# Editing a minibinder against an actinomycete MIP18 family-like protein

The target is a MIP18 family-like domain-containing protein from Actinomycetes.

Target sequence: MNRGWSLPVDLAPDVERHLDQIVDPCSTASVLSMSILAMGLIRDVTSSDDGVLTVHLRLTSPSCMMVGYIAREATQRLRTLPGVTDVVVAPDEGLDWDPSMMDAAVAEERNKRLRLLDLSNVIA

Starting binder: PKELLKQFQKLVDEMKEFARDFQNNPDPDDPEDDKKFMKEFQKMMKRLKKLAKLLGINPDMLWYLFH

Here is the predicted structure of the unmutated complex.
């Protein structure tokens, strides 16, 4: 099981796959574009008996400007899954995220690229 | 040089307004709308990266401007 989310075993892989396709627009400022999943923005995904998925977001800050984009993308993609009747996106207060919550392998690759960029930007 | 900083600040403001306008769109169920937003935001970010390089600004700082 992938993320320890409280989802039926048949649904969890598809939810994870769709969320991993959503690129965080702000990550494009960095040397490595990252999905909302790789960024650690998905705290949990839960489902009701009625088939309503709730996507619990962990925002990087209280003033995150991309929550609307993320909510639209998650809703549009997850609504296509079998048995899903609706999608609710529930952002937190933006106080719990820190860089250690990024996917470790992706974070290491980002740091490697930042180091290489610094070398290429040295003004000789 | 203060001309470049002015252009940089103006572009940051434009990008913030663009993101805010997208978030406030009253009927945003069109998936092509999201694609257009991302494409245009990335284009603006590319321009911002160019200005940042000319100003000697670390690209990692750009990440914090919008998060």
């Amino acid at each position: 099981m992938n993320r320890g989310w409280s989802l039926p075993v048949d649904l969890a892989p598809d939810v994870e796959r769709h969320l991993d396709q959503i690129v965080d627009p702000c990550s494009t400022a960095s040397v490595l574009s990252m999905s909302i999943l790789a960024m650690g923005l998905i705290r949990d995904v839960t489902s009701s008996d009625d088939g309503v998925l709730t996507v619990h977001l962990r925002l990087t800050s209280p003033s995150c400007m991309m929550v609307g984009y993320i909510a639209r993308e998650a809703t549009q993609r997850l609504r296509t899954l079998p048995g899903v009747t609706d999608v609710v996106v529930a952002p937190d207060e933006g106080l719990d995220w820190d860089p250690s919550m990024m996917d470790a392998a992706v974070a290491e690759e980002r740091n490697k690229r930042l180091r290489l960029l610094d070398l290429s930007n040295v003004i000789a | 040089p203060k001309e470049l900083l002015k252009q940089f600040q103006k572009l940051v403001d434009e990008m913030k307004e663009f993101a805010r306008d997208f978030q406030n769109n009253p009927d945003p169920d069109d998936p092509e709308d999201d694609k257009k937003f991302m494409k245009e935001f990335q284009k603006m970010m590319k321009r911002l990266k160019k200005l940042a390089k000319l100003l000697g600004i670390n690209p990692d700082m750009l990440w914090y401007l919008f998060h």

All structures and binding effects here are predicted by computation, and none has been measured.

## A19V and D60E

Q: Could A19V with D60E boost predicted binding?

A: Yes, the pair likely boosts it, and both edits stay. In the binder's first helix, Val19 adds target Met66 to the Met65 contact that alanine made. In the third helix, Glu60 keeps aspartate's salt bridge to target Arg110 and adds hydrogen bonds to target Ser30 and the Val31 backbone. Extra reach plausibly helps at both sites, though their contributions cannot be separated.

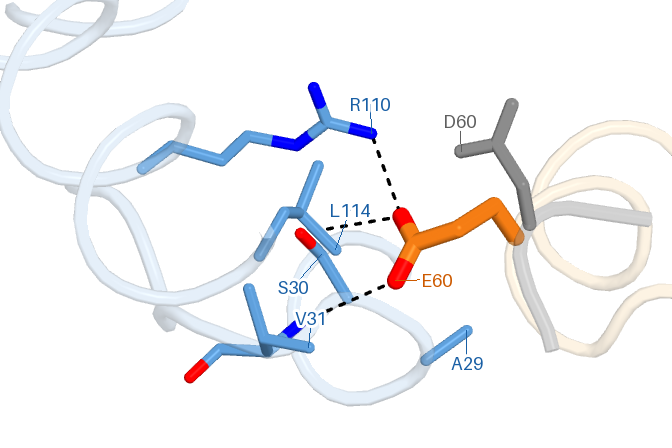
D60E near target Ser30, Val31 and Arg110, with the old side chain gray, the new one orange and target residues blue. Here and below, any dashes link polar atoms that lie close in one sampled model; some don't hold up in repeat predictions, and the text doesn't count them.

## K16H

Q: Would I regret ordering K16H, going by the predictions?

A: Not really; predicted binding is about unchanged. Lysine and histidine both lie against target Met65, so this first-helix contact seems to accept either. The best design so far keeps Lys16.

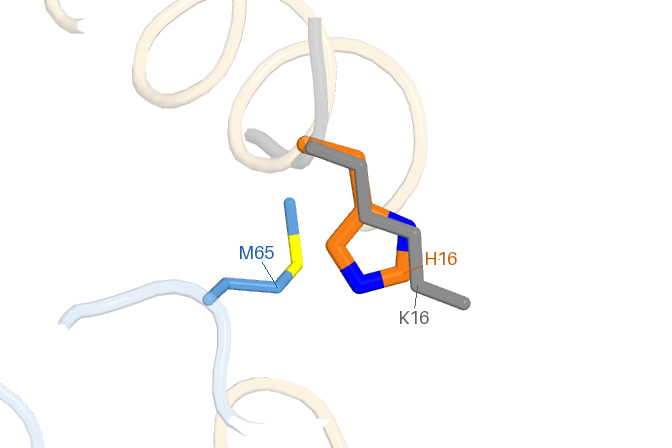
K16H beside target Met65.

## V19F

Q: In short, what is the expected effect of V19F?

A: It is expected to diminish binding, so Val19 stays. Valine nestles against target Met65 and Met66, whereas the mutant cannot be placed on the target with confidence. The ring may be too bulky, but there are no reliable new contacts to confirm that.

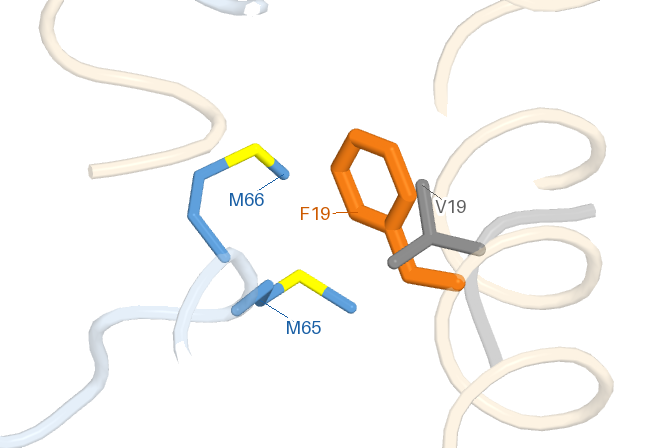
V19F with target Met65 and Met66.

## Q23Y and P59K

Q: Which way does predicted binding move with Q23Y and P59K?

A: Downward, and both are dropped. Binder Gln23, in the first helix, hydrogen-bonds to the target's Met65 backbone, while Pro59, in the third, only grazes target Ala29. The mutant's placement is uncertain, so contacts cannot say whether the large ring or the new charge is responsible.

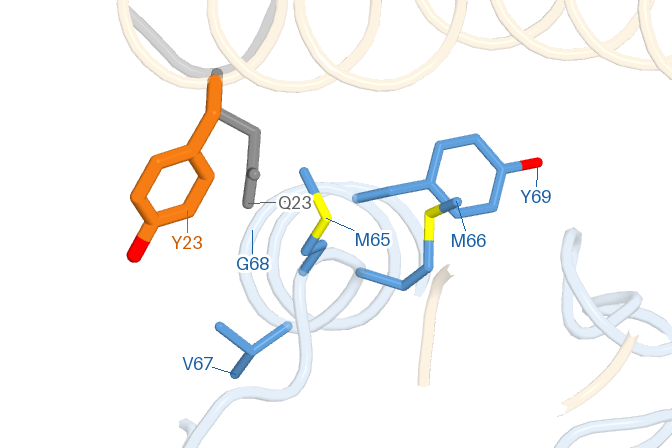
Q23Y beside the target stretch from Met65 to Tyr69.

## Q23N

Q: Could Q23N strengthen modelled binding?

A: Yes, it likely does, and Asn23 is carried forward. The shorter amide keeps the hydrogen bond to the target's Met65 backbone. Meanwhile, binder Asp34 and the Asp30 backbone pick up contacts with target Arg72. One inference is that a shorter link lets this part of the binder settle closer.

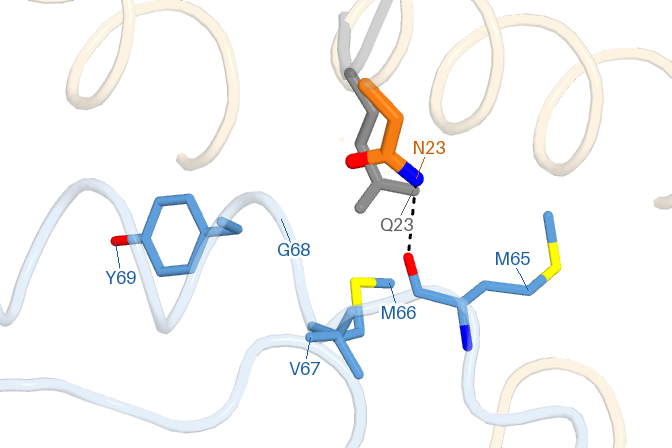
Q23N beside the target stretch from Met65 to Tyr69.

## F66M and H67K

Q: Are F66M and H67K an order I'd regret?

A: Probably; predicted binding gets worse, and neither is kept. At the binder's tail, methionine preserves Phe66's contact with target Cys26 and adds target Met66. Lys67 finds a backbone hydrogen bond with target Ser63 but gives up histidine's bonds to target Asp24, Ser61 and Cys64. That lost network is a plausible cause, although neither edit is tested alone.

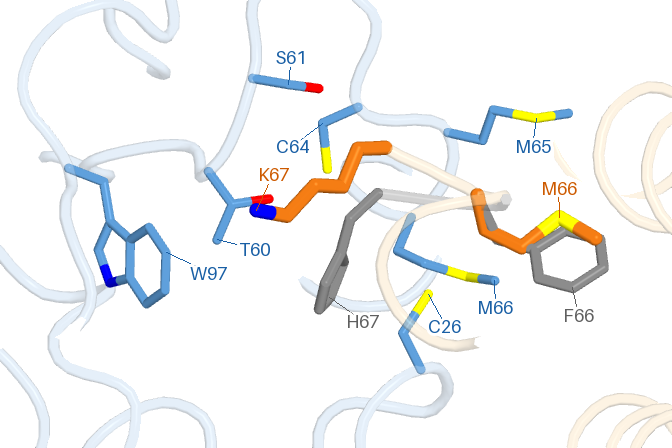
H67K and F66M near target Cys26, Thr60, Ser61 and Met66.

## E60L and F66Y

Q: Briefly, what should we expect from E60L with F66Y?

A: Binding is expected to diminish, so both are set aside. Leucine cannot make Glu60's salt bridge to target Arg110 or its hydrogen bonds to target Ser30 and Val31. Binder Tyr66 keeps the backbone bond to target Met65 but loses phenylalanine's contact with target Cys26. A greasy group at a polar site and a hydroxyl at a greasy one could each hurt.

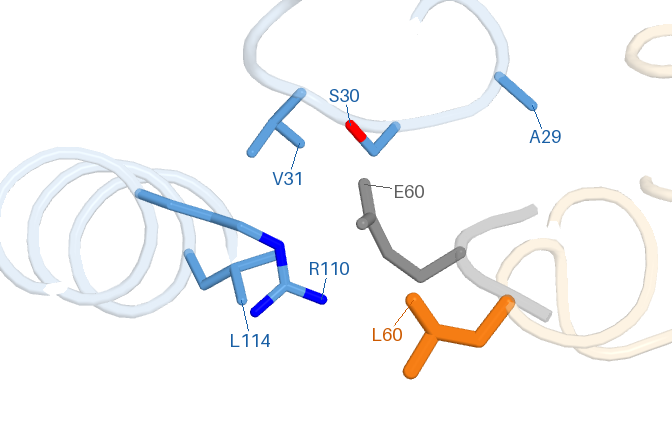
E60L with target Ser30, Val31, Arg110 and Leu114.

## D34N and M38L

Q: Where do D34N and M38L take predicted binding?

A: Upward, and both second-helix edits join the best design so far. Binder Asp34 forms a salt bridge with target Arg72 but sits close to the negative target Glu73. Neutral Asn34 gives up the bridge, hydrogen-bonds to Glu73 and keeps a bond to target Gln76. Binder Leu38 holds target Pro25 and Tyr69 while letting go of Val23. Relief of charge repulsion may explain the gain, though leucine could contribute.

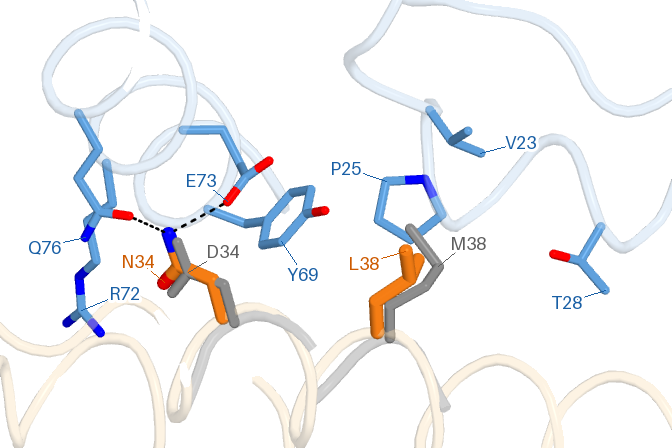
D34N and M38L near target Pro25, Tyr69, Arg72, Glu73 and Gln76.

## F41I and H67R

Q: Might F41I with H67R raise predicted affinity?

A: No, the pair likely reduces it and is discarded. In the second helix, Ile41 retains target Pro25 but loses phenylalanine's contacts with target Cys26 and Met66. Binder Arg67 makes a salt bridge with target Asp24, yet histidine's backbone bond to target Cys64 disappears. The second helix also loses contacts with target Thr28. A new salt bridge does not guarantee a net gain.

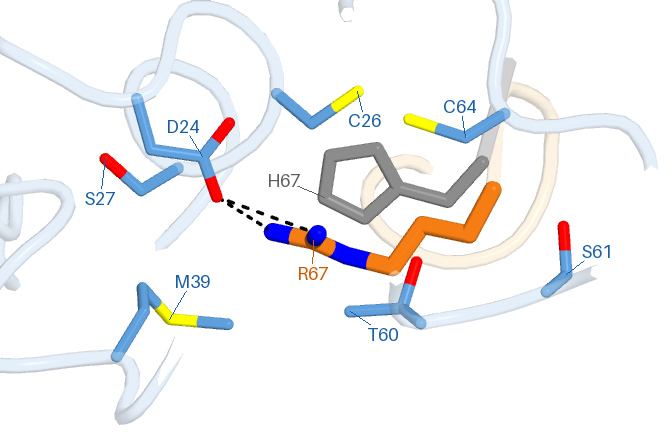
H67R with target Asp24, Cys26, Thr60, Ser61 and Cys64.

## K16W and E60S

Q: Would the predictions make me regret K16W with E60S?

A: Probably; modelled binding worsens, and both are left behind. Binder Trp16 rests on target Met65 just as lysine does. Ser60 is polar but short and uncharged, and it loses glutamate's links to target Ser30, Val31 and Arg110. Both mutants that remove Glu60 fare worse, suggesting its length and charge matter, although each carries a second edit.

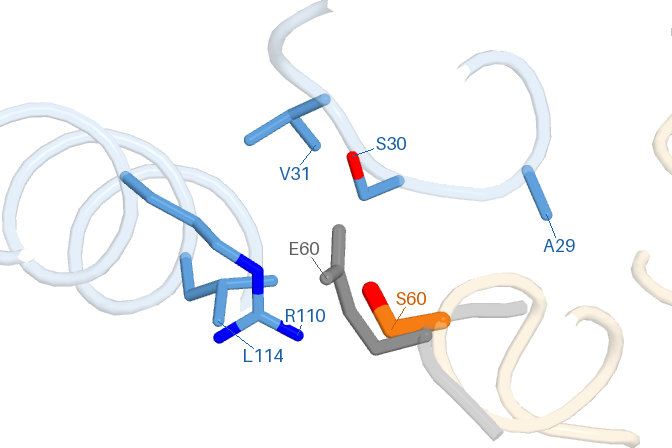
E60S with target Ser30, Val31, Arg110 and Leu114.

## N25S and F41M

Q: What is expected of N25S with F41M?

A: They are expected to enhance binding, and both are adopted. In the binder's loop, Ser25 only brushes target Arg72, as asparagine did. Binder Met41 keeps target Pro25 and loses Cys26 and Met66, just as isoleucine did, so those losses alone do not explain either result. Binder Gln42 now reaches target Pro25, binder Met45 reaches Cys26, and the Asp29 backbone bonds to target Gln76. Flexible methionine may let its neighbors repack.

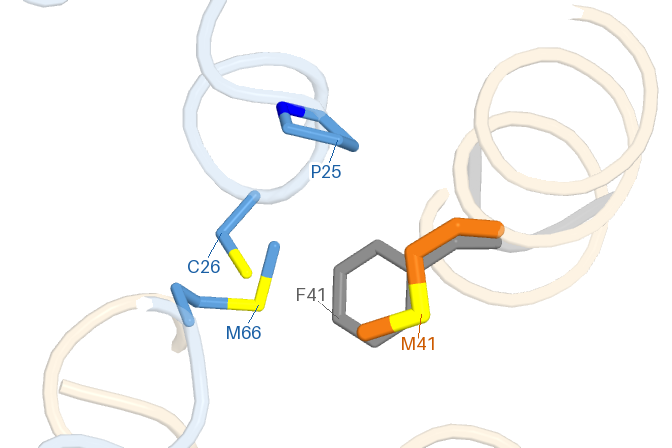
F41M with target Pro25, Cys26 and Met66.

## N34R and F66L

Q: Which direction does modelled binding go with N34R and F66L?

A: Sharply downward, so Asn34 and Phe66 remain. Binder Arg34 looks attractive, forming a salt bridge with target Glu73, but it also brings positive charge against target Arg72. Binder Leu66 touches target Met65 while losing phenylalanine's backbone bond to it and its contacts with target Cys26 and Met66. Binder Phe22 and Asn23 lose contacts too, suggesting a wider disturbance that either edit could cause.

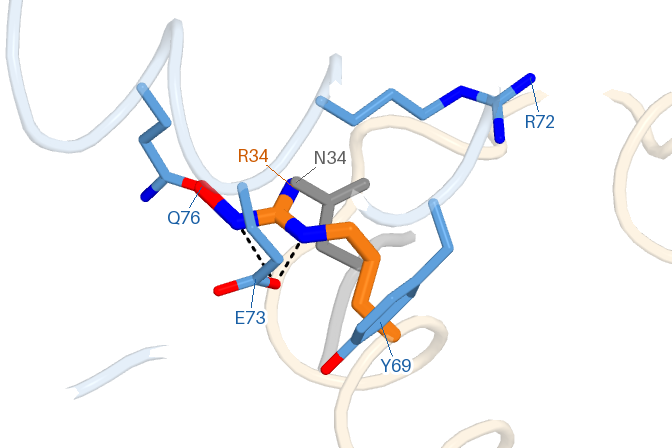
N34R among target Tyr69, Arg72, Glu73 and Gln76.

## L62A

Q: Could L62A improve computed binding?

A: No, it likely reduces binding, and Leu62 stays. This third-helix leucine leans on target Ala29, which alanine scarcely reaches. Other contacts shift in both directions, but with only one edit made, the simplest inference is that leucine's nonpolar bulk fills useful space.

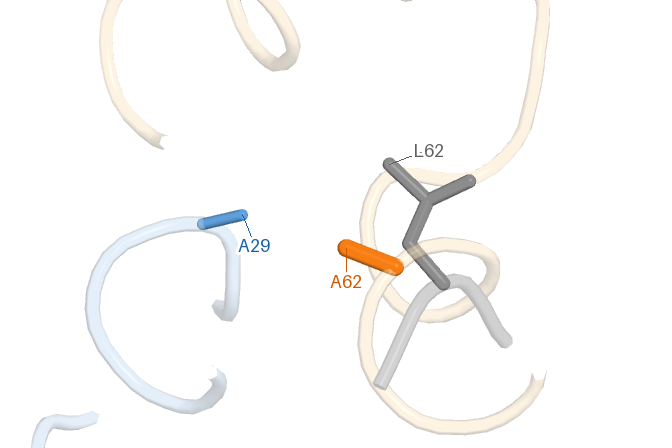
L62A beside target Ala29.

## R20F and N23I

Q: Is R20F with N23I a mutant I'd regret ordering?

A: Very probably; predicted binding gets far worse, and neither edit survives. In the first helix, Arg20 lies along target Met65, but phenylalanine finds no lasting contact. Binder Ile23 gains a backbone bond with target Arg72 but lacks the amide that bonded to the target's Met65 backbone. Both edits loosen the hold on Met65, which may explain why added hydrophobicity does not pay.

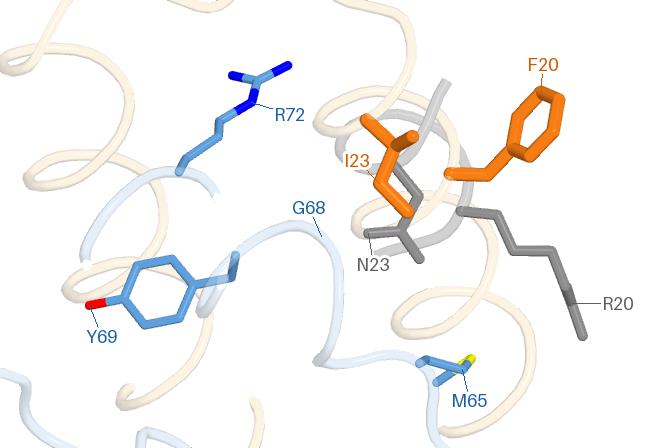
N23I and R20F near target Met65, Gly68, Tyr69 and Arg72.

## P1S and D30S

Q: For a short answer, what is the expected effect of P1S with D30S?

A: Enhanced binding is expected, and both edits are carried forward. Their own contacts do not explain it: binder position 1 stays clear of the target, and loop position 30 only skims target Gln76 before and after. Binder Ser25 and the Asn23 backbone gain hydrogen bonds to target Arg72, and binder Pro31 meets Gln76, so the loop may have resettled.

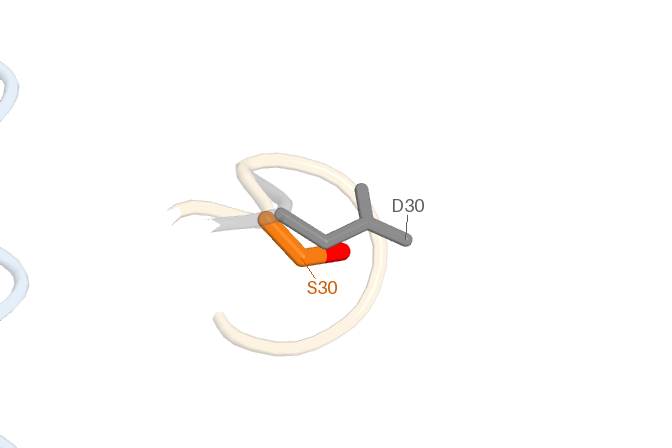
D30S, with no target residue close enough to be drawn.

## R20Y and L62G

Q: How does predicted binding move with R20Y and L62G?

A: Downward, and both are dropped. Binder Tyr20 loses arginine's contact with target Met65, as phenylalanine did, and Asn23's bond to that residue goes too. Binder Gly62 has no side chain to cover target Ala29 and may also destabilize its helix. This agrees with L62A, though tyrosine may share the cost.

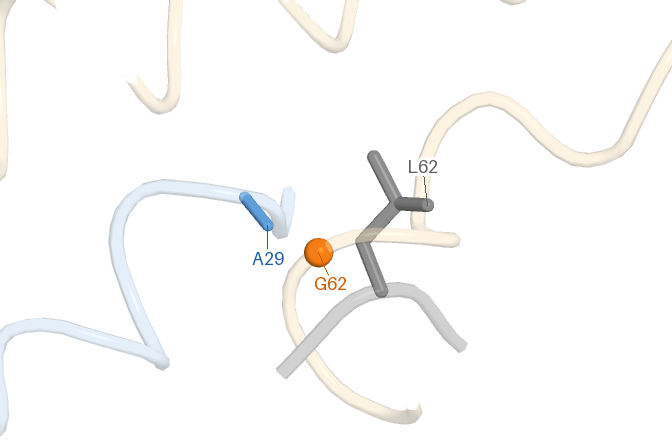
L62G beside target Ala29.

## S25K

Q: Could S25K boost predicted binding?

A: No, binding likely stays about level, and Ser25 is retained. Serine hydrogen-bonds to target Arg72, while lysine does so through its backbone. A bond that needs no particular side chain may explain why this loop position tolerates the swap.

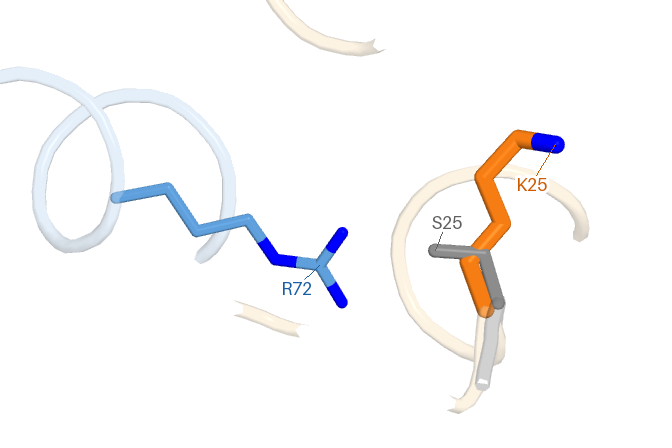
S25K beside target Arg72.

## The overall best design

The best design carries P1S, A19V, Q23N, N25S, D30S, D34N, M38L, F41M and D60E. It is predicted to bind far better than the starting binder, with a confidently modelled interface.

Final binder: SKELLKQFQKLVDEMKEFVRDFNNSPDPDSPEDNKKFLKEMQKMMKRLKKLAKLLGINPEMLWYLFH

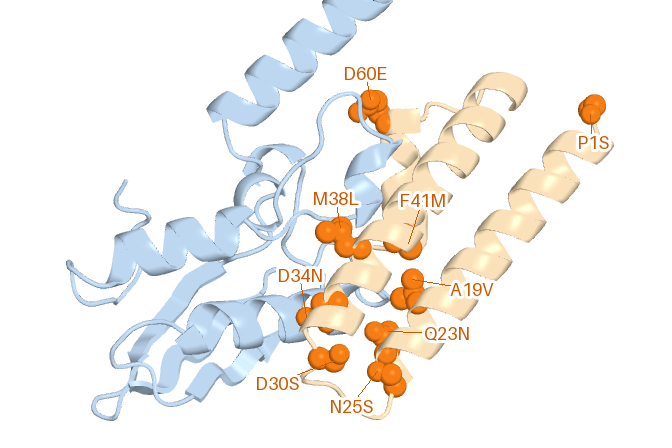
The whole final complex, with the target pale blue, the binder pale orange and side chains that differ from the start as orange spheres.

## What this target wants from a binder

Around target Met65 and Met66, the predictions favor a compact hydrophobic residue at binder position 19, a short amide at 23 and arginine at 20. Mutants with aromatic rings at any of these positions fare worse. Binder Phe22 and Phe37 cover target Tyr69, though neither is varied.

Beside target Arg72, Glu73 and Gln76, where opposite charges sit together, the predictions favor a neutral hydrogen-bonding residue such as binder Asn34 over either charge. Target Pro25, Cys26 and Ala29 are met by nonpolar side chains: binder Leu38, Met41, Met45, Leu62 and Phe66. Shrinking Leu62 is best avoided.

Binder position 60 appears to need glutamate's reach and charge to link target Ser30, Val31 and Arg110. Nearby, the unedited binder Trp63 rests against target Met39 and Trp97, and His67 bonds to target Asp24, Thr60 and Ser61. Every mutant replacing Glu60, Phe66 or His67 is predicted to bind less well, though always with two edits at once. Overall, the predictions favor modest changes in size and charge that preserve these contacts over large rings or long cations added in their place.